The target is an archaeal isopentenyl phosphate kinase.

Target sequence: MEVLSTESLTIIVMRDTVVVKWGGGLITNKSVPCSPDSEIISKLADELMSYVMEGNDVILVHGAGSFGHLKAKQHRIHLGYSGEIKQMLVVDEIRKDMMALNALVMASITSVGAKTFHPHRWAKNTGSDFLGALPHSSPVTVVHGDVVPTDDVKRFGILSGDHLVERYALEKKNVKRVVFAMRGADGILARPPDVATEVDLIEEFDVNMSFQSVHHEEIDVTGGIGLKVSCGIRIAQSGTDVHFINGDISHRLGLAMRGLPVRGTIIHGGNN

Starting minibinder: MTDEQIRAMIRQLHELAAAASSEKSKKKALNLASALGIGTGLEDELDEIAKEMDPDLKKMFDVIREQMRKQFE

In silico complex, binder last:
């Protein structure tokens, strides 16, 4: 909350907050380990900073992409500790890789105040009910997907950026909207990506009306997009609009952050 | 990425900054180097490249490093 005052008048100005996900597949080259897409990062950062300079706050969550994906799969880090001590070394390597990607993201946000918080240092457990107080710094808070400790025999697990988005959207006050920026589609598609065409883009829907019964079989629910949709639905059920846009296309992030018309998918916030 | 790989990236960014023709390009490379060194716990490498910089580049680098540290605190 920012307070403006003069000698005879005090005006209270509430800053809007938008939660933004930069998909790991958007900001990295998936085919090459630890390969950032620096040009896309720069473009996304410029659009984010422009919104912040209008007097707004942003919670930025970014994915892992090629900085975490391959090692995590190869060593089954998502399944937790298997008894092989080498996994603990790989956990440290993935955390370092994520910190390197995060450093590149932080370097792109230079015109506004930004602060990063690594989830392995403050979060525990995985899923939407993970533990730990959500860190915050105005005007830009940055967090990311990470390998976090767990309370069980698994010892560690992967806390998805999508669950971080959900928690910030549900817990942070004055969140006006959520934007998932992704690569490979203009939004949520009615058919799997390998067979989808331009007309398969779902431009909008209401969580109370149709999504449950028809689109499961026609929407790609493999891995990342399925989780994004599930998180988006829960956020929208709390009353907050959720946007999905193609982050490769210039200006779409900036428009979506402002709630302006843009090609993509919107899940309209429900009454709560 | 290993520490050695990150150190190599930092050194490459120093070379790019030194060779760049514009202040904008120099600042971009130094921002990246600073963020990598600070963000991954390798400020000793930033200290080493600072010793090799010409004085004007080092002044720019010192300002950038101080600003970048605030982002990771």
């Amino acid at each position: 909350m920012e307070v403006l005052s003069t000698e005879s008048l005090t005006i209270i100005v509430m800053r809007d907050t938008v939660v933004v996900k930069w998909g790991g597949g958007l900001i990295t080259n998936k085919s090459v380990p630890c390969s950032p897409d620096s040009e896309i990062i720069s473009k996304l950062a410029d659009e984010l900073m422009s919104y912040v300079m209008e007097g707004n706050d942003v919670i930025l969550v970014h994915g892992a992409g090629s900085f975490g994906h391959l090692k995590a799969k190869q060593h089954r880090i998502h399944l937790g500790y298997s008894g092989e001590i080498k996994q603990m070394l790989v956990v440290d390597e993935i955390r370092k890789d994520m910190m390197a990607l995060n450093a590149l993201v932080m370097a792109s946000i230079t015109s506004v105040g930004a602060k990063t918080f690594h989830p392995h240092r403050w979060a525990k457990n995985t899923g939407s009910d993970f533990l730990g107080a959500l860190p915050h710094s105005s005007p830009v808070t940055v967090v990311h997907g990470d390998v976090v400790p767990t309370d069980d025999v698994k010892r560690f697990g992967i806390l998805s950026g999508d669950h971080l988005v959900e928690r910030y959207a549900l817990e942070k006050k004055n969140v006006k909207r959520v934007v998932f920026a992704m690569r490979g589609a203009d939004g949520i598609l009615a058919r799997p990506p390998d067979v989808a065409t331009e007309v398969d883009l779902i431009e909008e829907f209401d969580v109370n009306m149709s999504f449950q019964s028809v689109h499961h079989e026609e929407i790609d629910v493999t891995g990342g997009i399925g989780l994004k949709v599930s998180c988006g639905i829960r956020i929208a059920q709390s009353g907050t609009d959720v946007h999905f846009i193609n982050g490769d296309i210039s200006h779409r992030l900036g428009l979506a952050m402002r709630g302006l018309p843009v090609r993509g998918t919107i899940i309209h916030g429900g009454n709560n | 990425m290993t520490d050695e790989q990150i150190r190599a990236m930092i050194r490459q960014l120093h070379e790019l900054a030194a060779a760049a023709s514009s202040e904008k390009s120099k600042k971009k490379a130094l921002n990246l180097a600073s963020a990598l060194g600070i963000g991954t716990g390798l400020e000793d490498e930033l200290d080493e490249i600072a010793k090799e910089m010409d004085p004007d580049l080092k002044k720019m680098f010192d300002v950038i490093r101080e600003q970048m540290r605030k982002q990771f605190e």

All structures and binding changes here are computational predictions, unconfirmed by measurement.

## Trial 1: Asn31 and Met68

The binder's Asn31 mutates to Asp in helix 2, and Met68 to Ile in helix 4. Both original residues graze target Ala107, and Asn31 also brushes target Thr110.

The pair is predicted to be helpful, and this variant becomes the parent sequence for further mutations. Asp31 keeps the same light contacts, Ile68 brushes target Thr110, and binder Gln71 gains a hydrogen bond to the backbone of target Ile109. The benefit may therefore be indirect, and neither mutation can be credited alone.

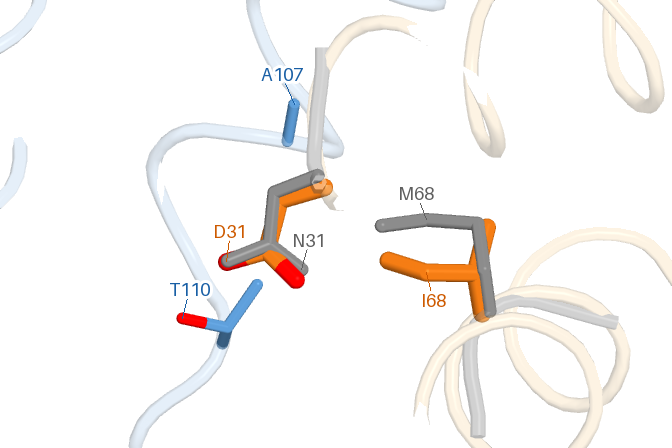
Asn31 to Asp and Met68 to Ile near target Ala107 and Thr110, with old side chains gray, new ones orange and target residues blue. Here and below, any dashes link polar atoms that lie close in one sampled model; the discussion ignores those that don't recur across predictions.

## Trial 2: Leu32 and Gln71

Next come Leu32 to Lys and Gln71 to Met. Leu32 rests against target Ala107. Gln71 lies against target Met106 and Ala114, hydrogen-bonds to the backbone of target Met106 and Ile109, and pairs backbone to backbone with target Thr116.

The change is predicted to be very harmful, leaving no reliable binding pose. A charge on a nonpolar patch could be responsible, as could losing the glutamine's amide.

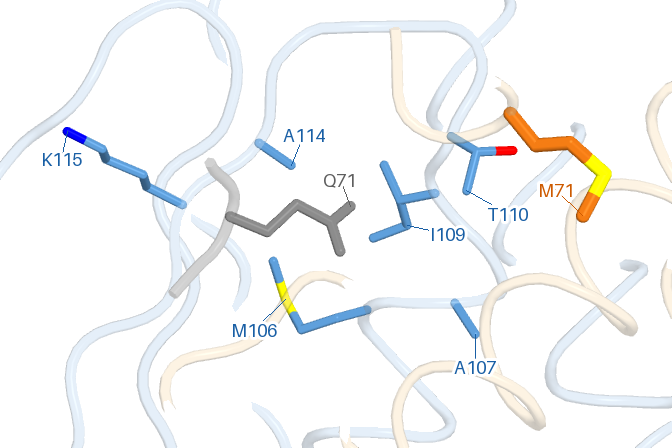
Gln71 to Met, overlaid on the parent's pose, near target Met106, Ile109 and Ala114.

## Trial 3: Leu32 and Ser34

Leu32 to Lys returns, now with Ser34 to Thr. Leu32 contacts target Ala107, while Ser34 has no steady partner on the target.

This too is predicted to be very harmful, and the binder cannot be placed confidently. Suspicion falls on the shared lysine, since burying a charge is costly.

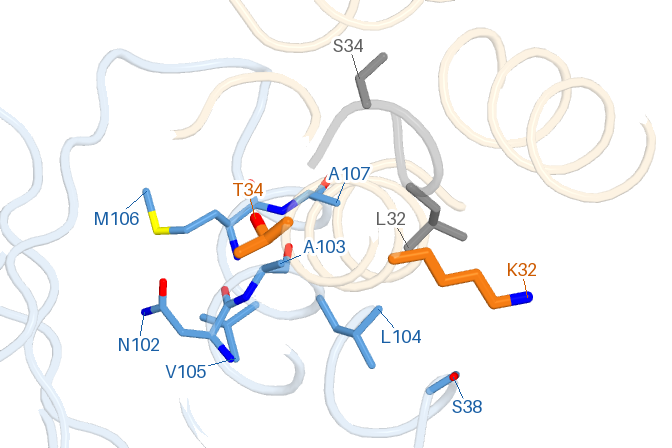
Leu32 to Lys and Ser34 to Thr on the parent's pose, near target Leu104 and Ala107.

## Trial 4: Gln71 and Glu73

Gln71 to Val alters the residue bonded to the target backbone at Met106 and Ile109. Glu73 to Gln neutralizes a side chain that grazes target Lys115.

Together they are predicted to be strongly harmful, with no dependable pose. Valine is short, cannot make the amide's bonds and suits helices poorly, any of which might matter.

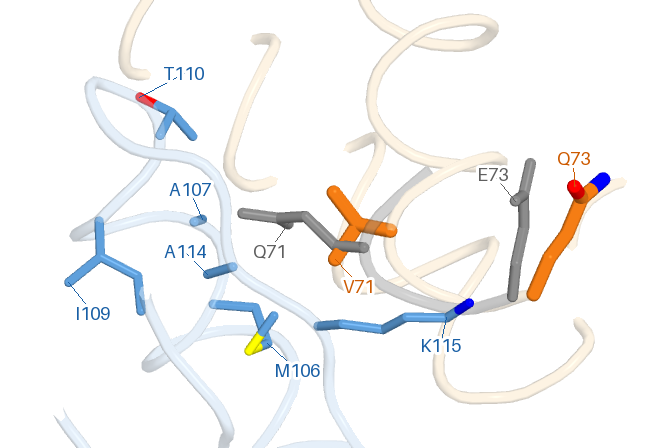
Gln71 to Val and Glu73 to Gln, with target Met106, Ala114 and Lys115.

## Trial 5: Asp31 and Gln71

This trial combines Asp31 to Val with Gln71 to Glu. Asp31 lightly touches target Ala107 and Thr110, and Gln71 donates hydrogen bonds to the target backbone.

The combination is predicted to be very harmful, and the pose becomes uncertain. Glutamate has glutamine's shape but cannot donate those bonds, and its charge probably sits badly beside backbone carbonyls.

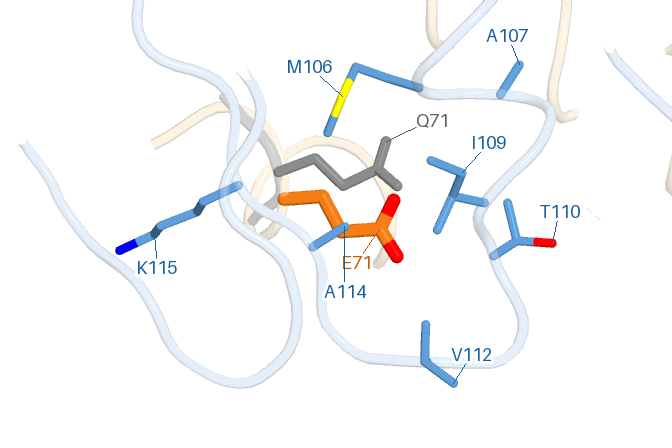
Gln71 to Glu on the parent's pose, beside target Met106 and Ile109.

## Trial 6: Lys70 and Phe72

Helix 4 receives Lys70 to Tyr and Phe72 to Tyr. Lys70 skims target Ala114 and Lys115, while Phe72 presses against target Ala103, Met106 and Thr116.

The tyrosines are predicted to be very harmful. Tyr70 makes a backbone hydrogen bond to target Lys115, but Tyr72 loses target Ala103. Binder Leu32 also leaves target Ala107, and Gln71 loses its bond to target Ile109. Accommodating the new side chains may shift the whole binder.

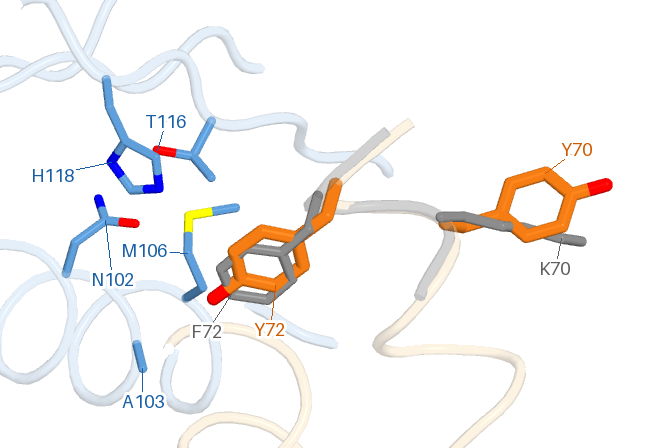
Phe72 to Tyr and Lys70 to Tyr, with target Ala103, Met106 and Thr116.

## Trial 7: Leu36 and Phe72

Leu36 to Val shortens a side chain lying on target Ala100 and Leu104. Phe72 to Ser removes the ring covering target Ala103, Met106 and Thr116.

The result is predicted to be severely harmful, with no convincing pose. Both mutations remove nonpolar surface that the interface likely needs.

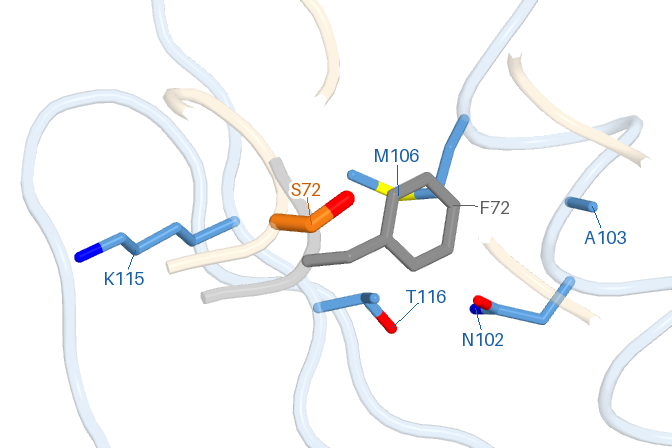
Phe72 to Ser on the parent's pose, near target Met106 and Thr116.

## Trial 8: Leu32 and Glu73

Here the mutations are Leu32 to Ala and Glu73 to Gly. The leucine meets target Ala107, and the glutamate only just reaches target Lys115.

They are predicted to be very harmful, and no trustworthy complex emerges. Leu32 has the firmer contact, so alanine's short reach is the likelier cause.

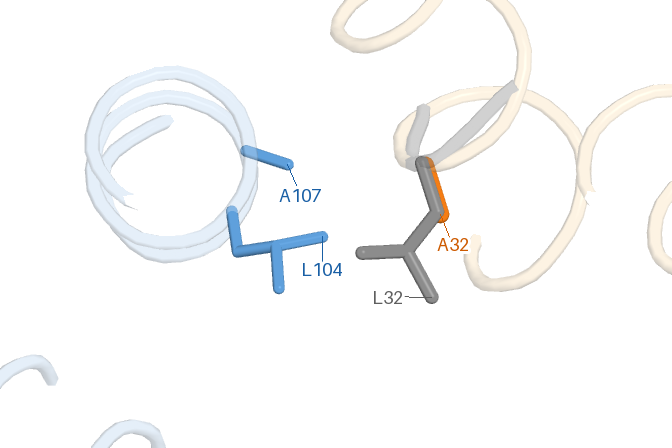
Leu32 to Ala on the parent's pose, with target Leu104 and Ala107.

## Trial 9: Asp31 and Phe72

Asp31 to Leu accompanies Phe72 to Asp. Asp31 brushes target Ala107 and Thr110, while Phe72 covers the patch around target Met106.

This exchange is predicted to be strongly harmful, leaving the binder's position unresolved. Aspartate probably cannot replace a ring against a greasy methionine.

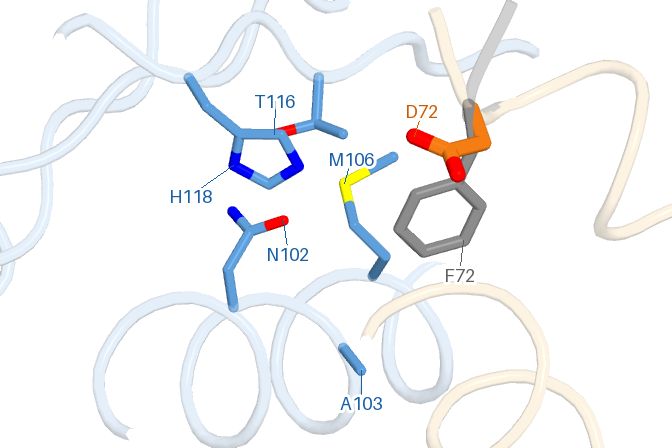
Phe72 to Asp beside target Ala103, Met106 and Thr116.

## Trial 10: Ile6 and Ala35

Ile6 to Glu changes a helix 1 residue with no steady target contact in the parent sequence. Ala35 to Gly removes a methyl group nestled against target Ala103 and Ala107.

The pair is predicted to be very harmful, with no reliable pose. Glycine may cost both packing and helix stability, though the glutamate could also disturb the binder's fold.

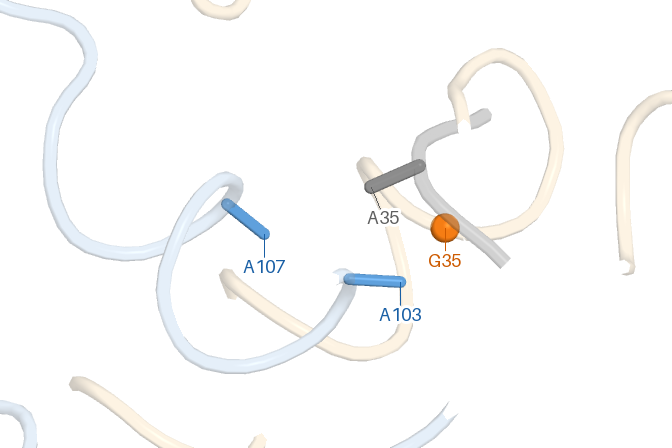
Ala35 to Gly on the parent's pose, facing target Ala103 and Ala107.

## Trial 11: Ala35 and Phe72

Ala35 to Val adds bulk opposite target Ala103 and Ala107, and Phe72 to Asp replaces the ring on target Met106.

These mutations are predicted to be severely harmful, and the pose is again uncertain. Asp72 also appears in trial 9, so this says little about valine itself.

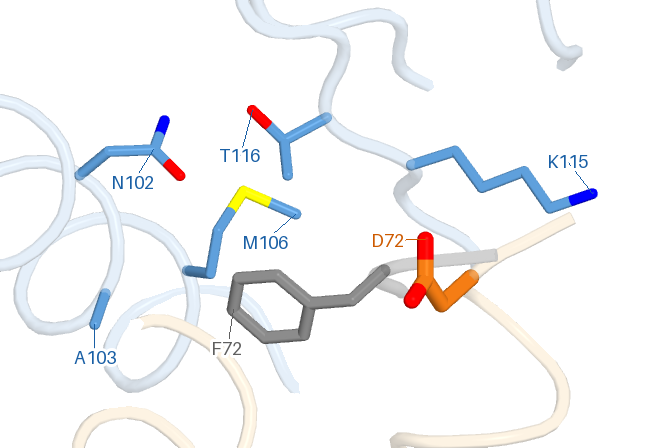
Phe72 to Asp on the parent's pose, near target Met106 and Thr116.

## Trial 12: Gln71 and Phe72

Gln71 to Arg and Phe72 to Leu change neighbors that both contact target Met106 and Thr116.

The double mutation is predicted to be very harmful, with no confident placement. Arginine may be too bulky or too charged, and leucine may cover too little surface.

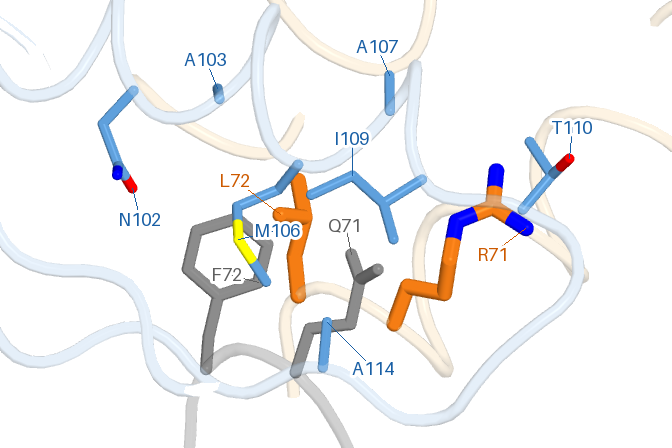
Gln71 to Arg and Phe72 to Leu, with target Ala103, Met106 and Ala114.

## Trial 13: Asp31 and Gln71

Asp31 to Asn restores the starting residue beside target Thr110. Gln71 to Val removes the amide bonded to the target backbone.

The outcome is predicted to be strongly harmful, without a dependable pose. Asn31 is compatible with the starting complex, which points to the valine shared with trial 4.

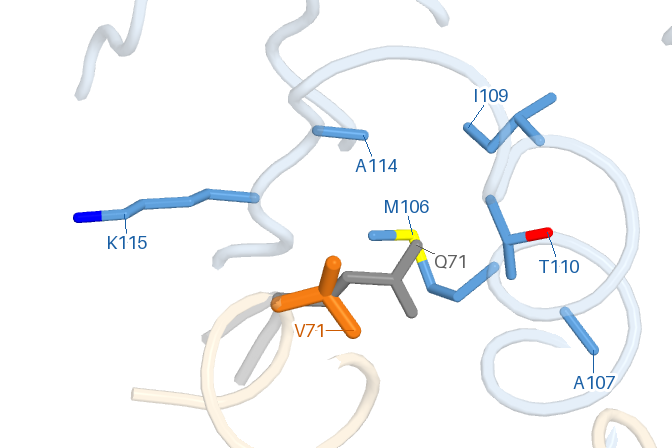
Gln71 to Val near target Met106, Ile109 and Ala114.

## Trial 14: Gly39 and Gln71

Gly39 to Ala is paired with Gln71 to Met. Gly39, in helix 2, grazes target Met99. Gln71 lies on target Met106 and Ala114 and bonds to the nearby backbone.

The pair is predicted to be helpful, and both mutations join the parent sequence. Met71 gives up the side-chain hydrogen bonds but nestles against target Met106, Thr110 and Ala114, keeping the backbone bond to target Thr116. Ala39 brushes target Met99 and Ala103. Binder Leu36 trades target Leu104 for Ala103, and binder Ala35 loses target Ala107.

Methionine's flexible packing may replace the lost bonds while alanine steadies the helix, though their effects cannot be separated. In hindsight, Lys32 looks like the main problem in trial 2.

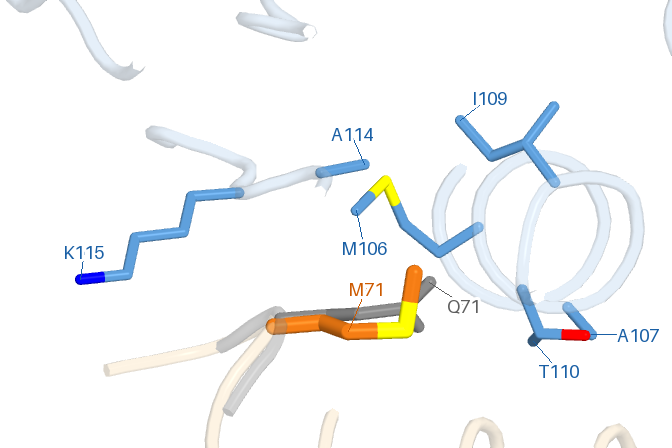
Gln71 to Met among target Met106, Thr110 and Ala114.

## Trial 15: Ile68 and Phe72

Ile68 to Leu and Phe72 to Leu keep both sites nonpolar. Ile68 skims target Thr110, and Phe72 now rests on target Met106 and Thr116.

The leucines are predicted to be very harmful. Leu68 sits more firmly on target Thr110, binder Gln67 bonds to that residue's backbone, and binder Leu36 moves from target Ala103 back to Leu104. However, Leu72 misses target Thr116, a loss that may outweigh the gains.

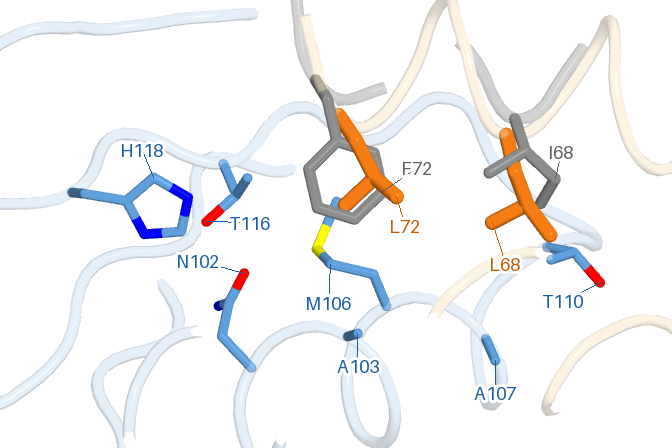
Phe72 to Leu and Ile68 to Leu, with target Met106, Thr110 and Thr116.

## Trial 16: Asp31 and Phe72

Asp31 to Ser shortens a residue that now touches and hydrogen-bonds to target Thr110. Phe72 to Trp enlarges the ring on target Met106 and Thr116.

This change is predicted to be severely harmful, with no credible pose. Tryptophan may not fit, and losing the aspartate could contribute.

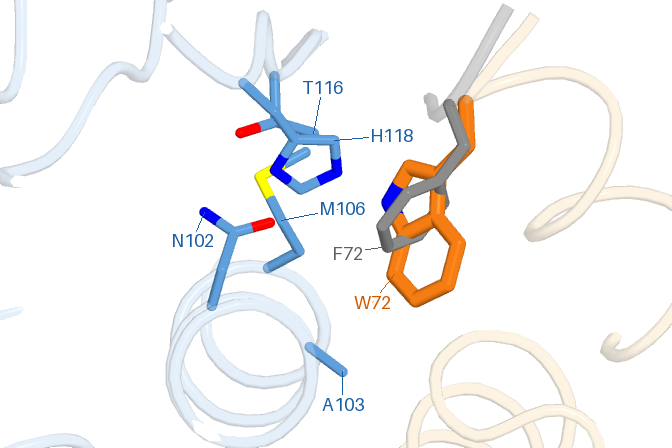
Phe72 to Trp near target Met106, Thr116 and His118.

## Trial 17: Leu36 and Ala39

Helix 2 takes Leu36 to Phe and Ala39 to Ser. Leu36 lies against target Ala100 and Ala103, while Ala39 grazes target Met99 and Ala103.

The mutations are predicted to be very harmful. Yet Phe36 keeps both contacts and adds target Leu104, and Ser39 bonds to the backbone of target Met99. The contacts do not explain this result.

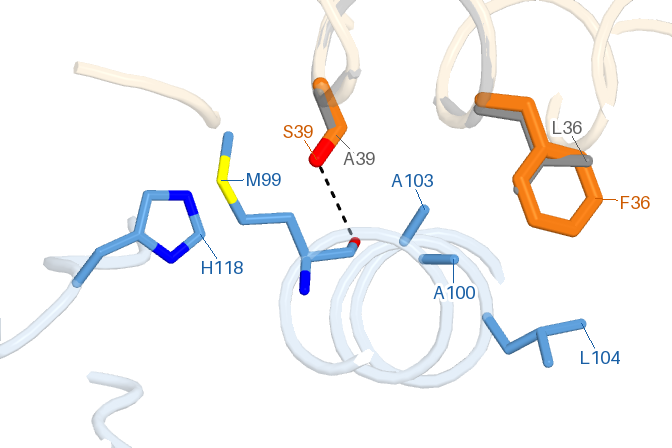
Leu36 to Phe and Ala39 to Ser, with target Met99, Ala100, Ala103 and Leu104.

## What this target wants

The best design comes from trial 14 and is predicted to be far better than the start. It carries Asn31 to Asp, Gly39 to Ala, Met68 to Ile and Gln71 to Met.

Final sequence: MTDEQIRAMIRQLHELAAAASSEKSKKKALDLASALGIATGLEDELDEIAKEMDPDLKKMFDVIREQIRKMFE

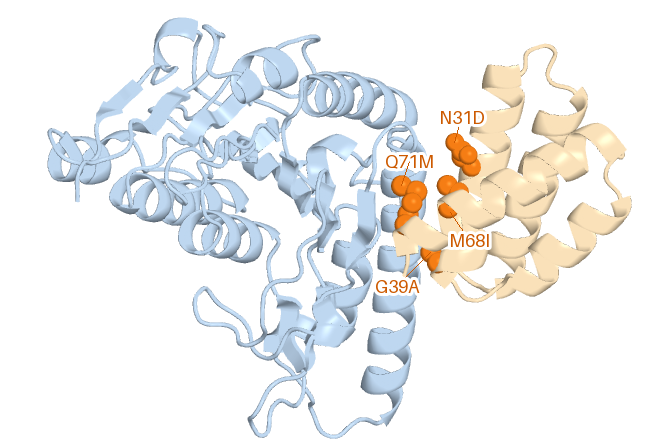
The final complex, with the target pale blue, the binder pale orange and the mutated side chains as orange spheres.

The predictions favor closely fitted nonpolar side chains along the target helix from Ala100 to Ala107. Binder helix 2 supplies leucines at 32 and 36 and a small alanine at 35, supported by Ala39 and Thr40. On helix 4, a long, uncharged Met71 and the plain ring of Phe72 bridge target Met106 and the strand from Ala114 to Thr116.

Polar contacts frame this patch. Binder Lys27 and Asp31 hydrogen-bond to target Thr110, and binder Asp3 forms a salt bridge with target Lys96. Binder Met1 touches target Cys34 and makes a backbone bond to target Asp97.

Because mutations come in pairs, individual preferences remain inferences. Still, the predictions favor keeping Phe72, since variants with Tyr, Trp, Leu, Ser or Asp there all fare far worse. They also argue against Lys or Ala at binder position 32, Val or a charge at 71, and resizing positions 35 and 36.